Q: The target is the archaeal transcription factor Pcc1: MGLSSEKEKLGIEFTFKLSLPSKRHAEIVYKAIKPETLTPPSYRSRASISMENTTITLKITATDFTSLRAAVNSFLKLLKVSKELIDNLKR
The starting nanobody, numbered sequentially along its chain, is: QVQLVESGGGLVQAGGSLRLSCAASGSFGEGDLMGWYRQAPGKERELVAAIASPEVTGYADSVKGRFTISRDNAKNTVYLQMNSLKPEDTAVYYCNFDKWDPRGGSRHEENYWGKGTPVTVSS

In silico complex, binder last:
């Protein structure tokens, strides 16, 4: 959700979407990733995650290119791993 | 070492379209992240789009709905389809390949950049 006032003026925002086969799968991914978005010690990047039906949306903002890239890499890998685990379970 | 060659840039009128290509000299593996970045004169380089798999893609808000990233693993090539171009999209576009190394938990992934392909969108 929230960009800081300072971050919104200078920030870089990047949005990822991931579609899952069902609402239950989306809920599982959401619950797995949500905690990682709530406990950042860094002021250089922020992330928020939301779920709509079967789609997970992850927004990442940062004050600079290096911080954005690091956050993007971390969360995209987490999203990919989470989706692969669910794909292997298939229900 | 992976080498990246961008192509497809050029001069286009606002509202037009271009497709950028980034051919890589190595194979894309699982966990690898490919992306397009751009840098306009006097501005910092910004991430435009990224892809880790056909289902895991992301876009900057400024291009969402207009740009589409995709990849062809058989050709080791990443594409950026740019539609509804605006003068604000004028920049040098760089391809990035962030190769993941699963062996090292704390070891950094290999990271490669192309030399860039300029895009100019005239009003």

A: Every structure and binding outcome here is predicted, not measured.

Q: How do E30D and L33F alter the way the binder recognises the target?

A: Predicted recognition improves, making this the baseline. The starting design has no reliable pose, but now, in CDR1, F33 rests on the target's helical V72 and L76, while D30 makes a backbone hydrogen bond to target K80. The larger ring plausibly covers that hydrophobic patch better, though neither swap is tested alone.

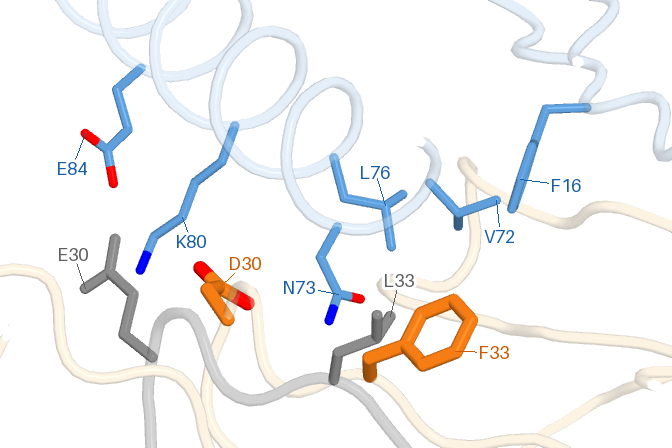
L33F and E30D near target V72, L76 and K80, with old side chains gray, new ones orange and target residues blue. Only one of the repeated predictions is pictured each time, with dashes for its possible hydrogen bonds; some don't hold up in repeat predictions, and the text doesn't count them.

Q: I'm worried T57Y and R107E might wreck binding. Should I be?

A: No, predicted binding holds, and the baseline stays. Binder position 57 pairs with target K17 backbone to backbone, which either side chain allows. Position 107 in CDR3 makes no lasting contact either way.

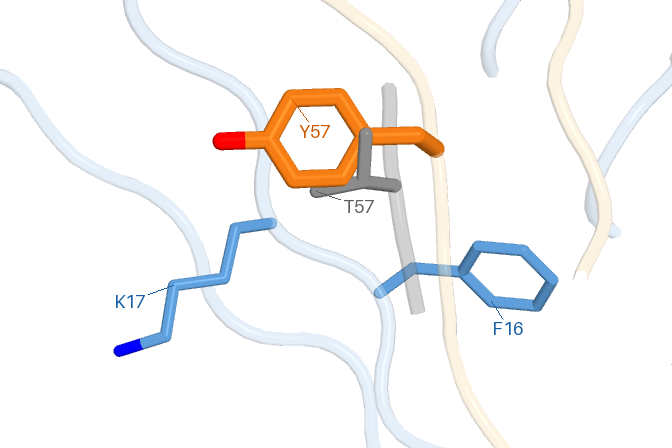
T57Y beside target F16 and K17.

Q: What do Y59M and D98E do to the strength of the complex?

A: Nothing notable is predicted, so neither is kept. Binder M59 retains the backbone bond to target T15. In CDR3, the longer acid E98 preserves the salt bridge to target R69 and the hydrogen bond to N73.

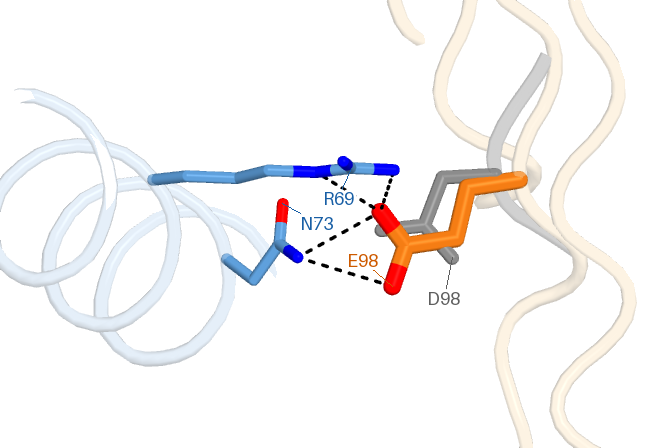
D98E with target R69 and N73.

Q: Would ordering G58D with D98R give me a better binder?

A: No, a far worse one is predicted, with no dependable pose. Binder G58 grazes target strand residues F14 to F16, where aspartate may not fit. Arginine at 98 also replaces the partner of target R69 with a like charge. Either could be responsible.

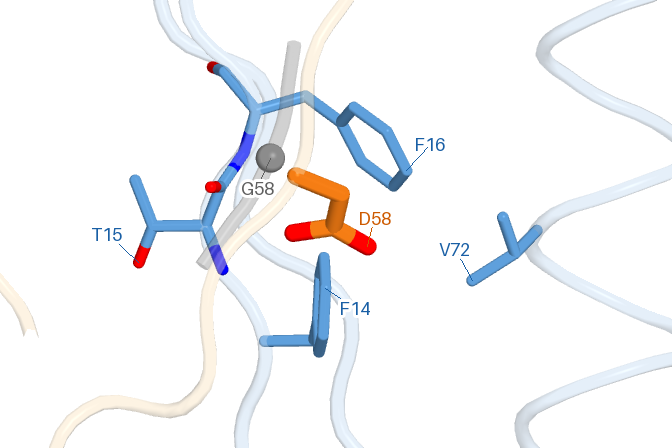
G58D laid onto the baseline pose, near target F14, T15 and F16.

Q: How does the variant with V56A and T57V bind compared with the baseline?

A: About equally in the prediction, so the baseline stands. Alanine gives up the binder's close contact with target L18, apparently at little cost, and V57 keeps the backbone bond to target K17.

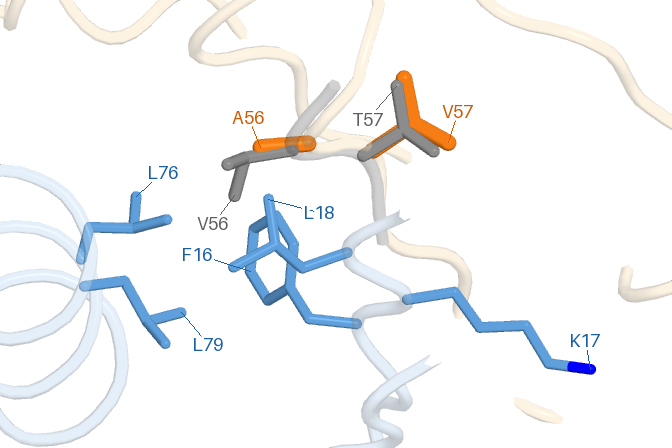
V56A and T57V near target K17 and L18.

Q: How do D30L and V56F alter recognition?

A: Predicted recognition is unchanged, and neither is adopted. Binder F56 reaches beyond target L18 to F16, L76 and L79, but hydrogen bonds to target K80 and N73 disappear. The gains and losses may cancel.

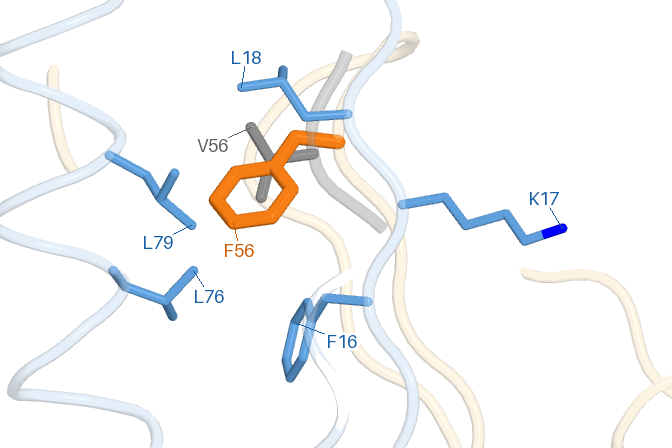
V56F among target F16, L18, L76 and L79.

Q: Should I worry about Y59P with D98W?

A: Yes, binding is predicted to worsen greatly, and no clear pose remains. Proline lacks an amide hydrogen, so it may break the backbone pairing with target T15, while tryptophan cannot form the salt bridge to target R69. This step cannot separate the two.

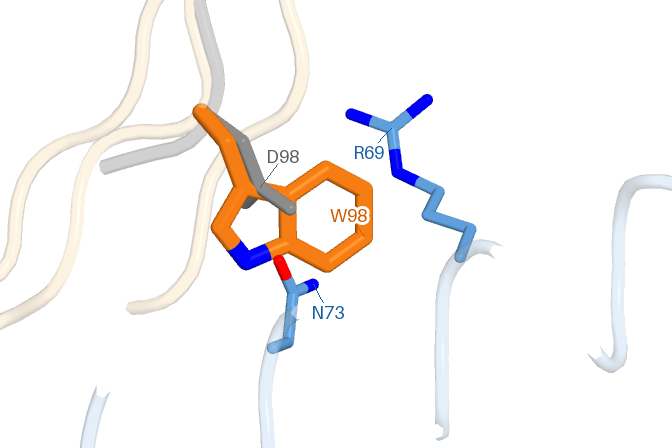
D98W laid onto the baseline pose, beside target R69 and N73.

Q: What do F33G, E55D, V56L and G58K do to the complex?

A: They weaken it sharply in the prediction, leaving its arrangement uncertain. The swaps at binder positions 55 and 56 are conservative. Likelier causes are removing the ring from target V72 and L76 and crowding a lysine against the target strand.

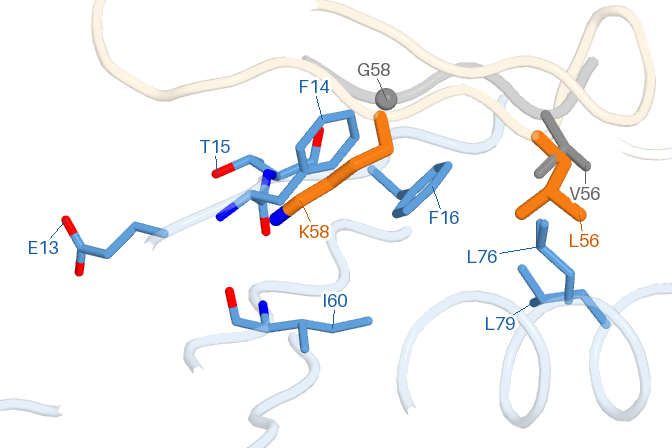
V56L and G58K laid onto the baseline pose, near target F14, T15 and F16.

Q: Would D30N, G58S, Y59D and N111V be a better order?

A: No, expect a far worse binder, without a convincing pose. Valine cannot make binder N111's side-chain hydrogen bond to target R69, and G58 again acquires a side chain. Even serine may be too large there, but the other swaps blur the cause.

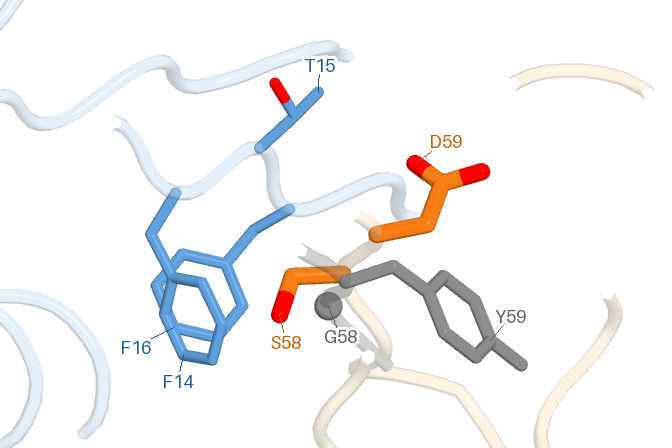
G58S and Y59D along target F14, T15 and F16.

Q: How does A50P with A52S compare with the baseline?

A: It is predicted to bind more weakly, with no settled pose. These CDR2 alanines touch target F16 and L76, respectively. Proline may distort the binder's strand, and serine's hydroxyl may suit the oily surface poorly.

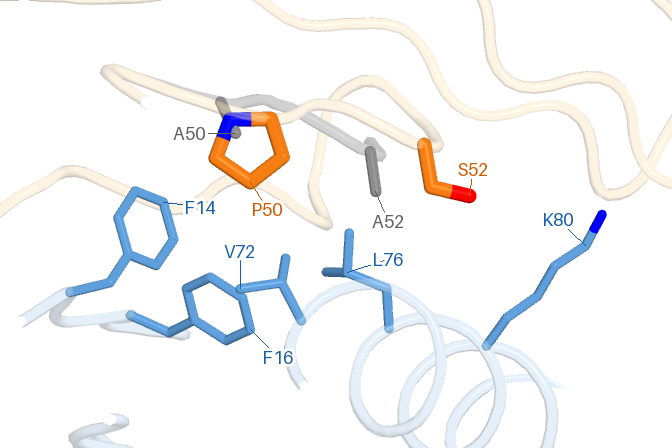
A50P and A52S near target F16 and L76.

Q: How do D30E, E55G, D98N and W100R alter recognition?

A: Predicted recognition is about the same, so the baseline remains. The salt bridge to target R69 goes, and binder R100 puts a positive charge near target K77, where tryptophan lay against K77 and K80. The contacts don't explain why this costs so little.

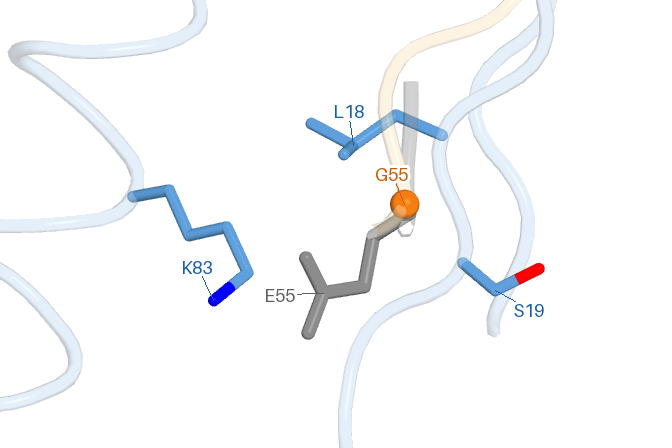
E55G near target L18, S19 and K83.

Q: Could F33Y and E55D wreck binding?

A: No, they are predicted to leave it alone, and neither is kept. Binder Y33 stays on target L76 and hydrogen-bonds to the backbone of K77, while D55 forms a salt bridge with target K83. Lost packing on target F65 and K80 may offset this.

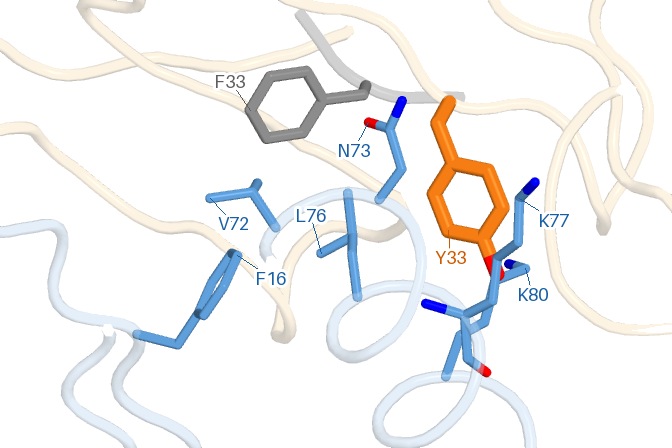
F33Y beside target V72, L76 and K77.

Q: What do M34I, V56I, D98E and N111D do to the strength of the complex?

A: They are predicted to strengthen it, and all enter the baseline. Binder I56 touches target F16 as well as L18. D111 turns a hydrogen bond with target R69 into a salt bridge alongside E98's, and binder E55 gains backbone pairing with target S19. I34 makes no lasting contact. No single swap can take the credit.

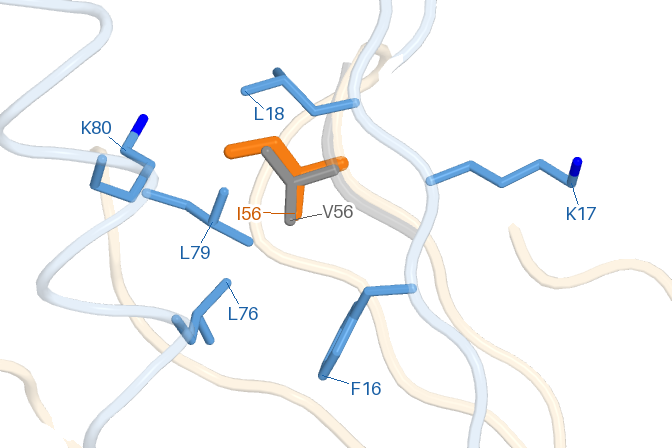
V56I beside target F16 and L18.

Q: Would ordering I56V with E98N improve on that?

A: No, an equivalent binder is expected, so I56 and E98 stay. Their packing on target F16 and salt bridge to R69 are lost, but binder Y37 now engages R69 and binder D32 pairs with target K80, perhaps compensating.

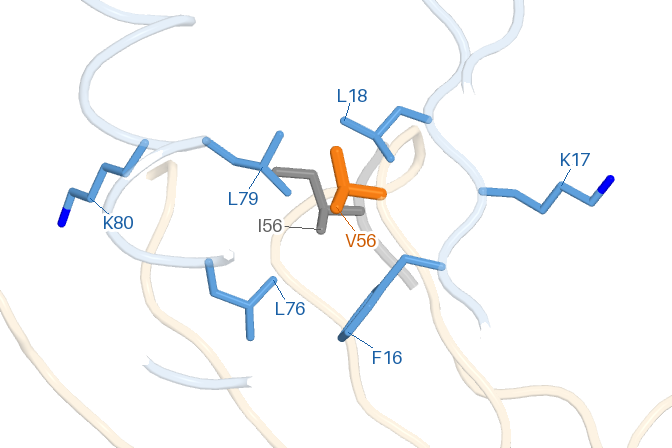
I56V near target F16 and L18.

Q: How does the variant with A52L and E55D bind compared with the baseline?

A: Far more tightly in the prediction, and it becomes the baseline. Where alanine touched target L76, leucine spreads along the helix over L79, K80 and K83, whose lysine stems offer nonpolar surface. Binder D55 keeps the backbone bond to target S19, meets I86 and forms a salt bridge with K90. Framework residues E44 and E46 also settle against target F65. Since E55D brought no gain alongside F33Y, the leucine or the combination probably matters.

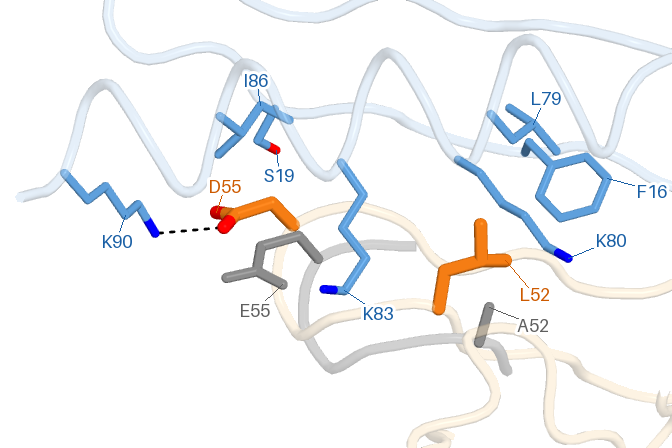
A52L and E55D with target L79, K80, K83, I86 and K90.

Q: How do D55T and I56N alter recognition?

A: Predicted recognition worsens greatly, and the binder sits differently. T55 loses the bonds to target S19 and K90. Binder I56 had nestled among target L18, S82, K83 and I86, whereas polar N56 lies by F14, F16 and K17. Losing both charge and hydrophobic bulk may release CDR2 from the helix.

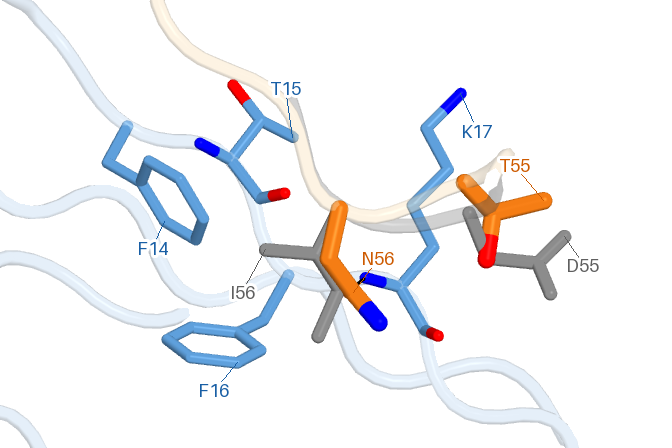
D55T and I56N near target F14 to K17, with the old binder laid onto the new pose.

Q: I'm worried about L52T, E98N, W100F and P102S. Should I be?

A: Yes, predicted binding is far worse. Binder T52 touches target L76 instead of L79, K80 and K83. The salt bridge to target R69 goes, binder residue 100 shifts from target L76 to K77, and residue 102 stays out of contact. Asparagine at 98 was tolerated before, which casts suspicion on L52T.

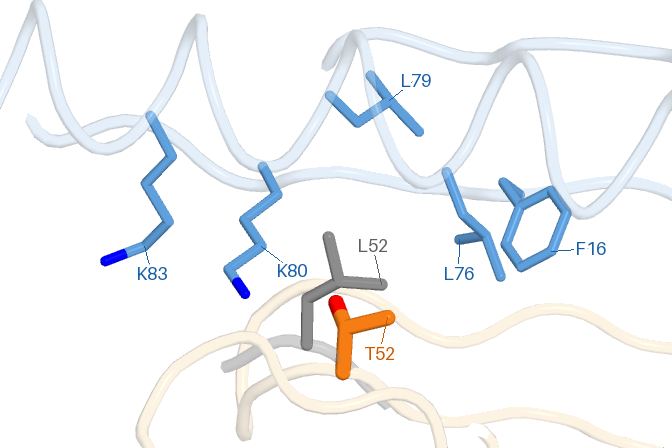
L52T near target L76, L79, K80 and K83.

Q: What do F33Y and L52T do to the complex?

A: They are predicted to weaken it greatly. Binder Y33 trades target F16 for N73, T52 again retreats to target L76, and binder E44 and E46 leave target F65. As F33Y was tolerated earlier, losing leucine's reach is the likelier cause.

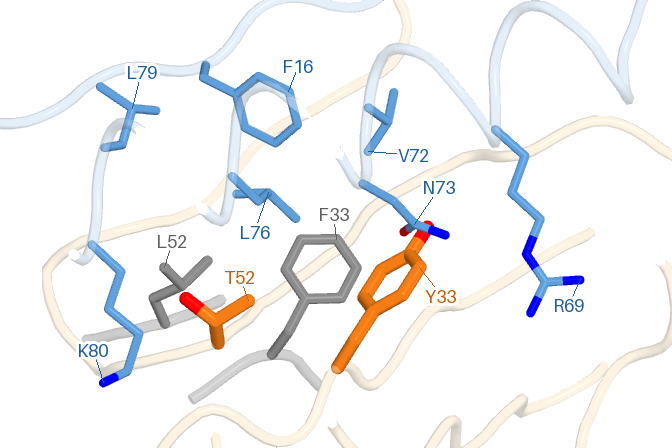
F33Y and L52T near target F16, N73, L76 and L79.

Q: Which design comes out best?

A: The one carrying E30D, L33F, M34I, A52L, E55D, V56I, D98E and N111D, predicted to bind far better than the start, with a confidently modelled interface: QVQLVESGGGLVQAGGSLRLSCAASGSFGDGDFIGWYRQAPGKERELVAAILSPDITGYADSVKGRFTISRDNAKNTVYLQMNSLKPEDTAVYYCNFEKWDPRGGSRHEEDYWGKGTPVTVSS

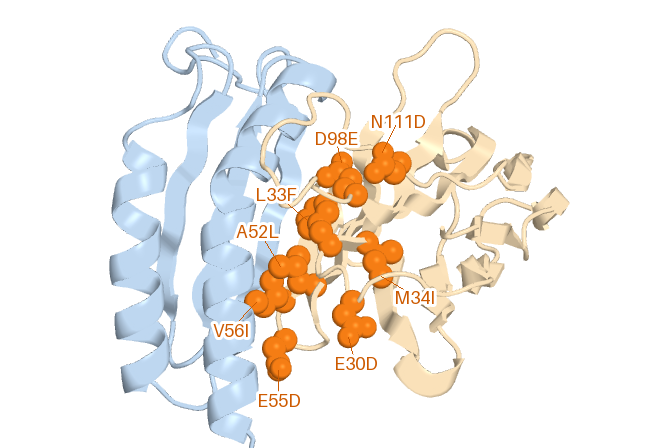
The final complex, target pale blue and binder pale orange, with side chains changed from the start as orange spheres.

Q: What does this target want from a binder?

A: The predictions favor backbone pairing of binder positions 55, 57, 59 and 61 with target strand residues S19, K17, T15 and E13, with some freedom of side chain at 57 and 59. Against the target helix and neighbouring strand, they favor an aromatic ring at binder position 33, leucine at 52 and a hydrophobic residue at 56. Acids at 55 and 98 complement target K90 and R69, though asparagine can serve at 98.

They disfavor shortening binder L52 to threonine, replacing G58, proline at 50 or 59, glycine at 33, arginine or tryptophan at 98, and D55T with I56N. Each warning is inferred from swaps made in combination.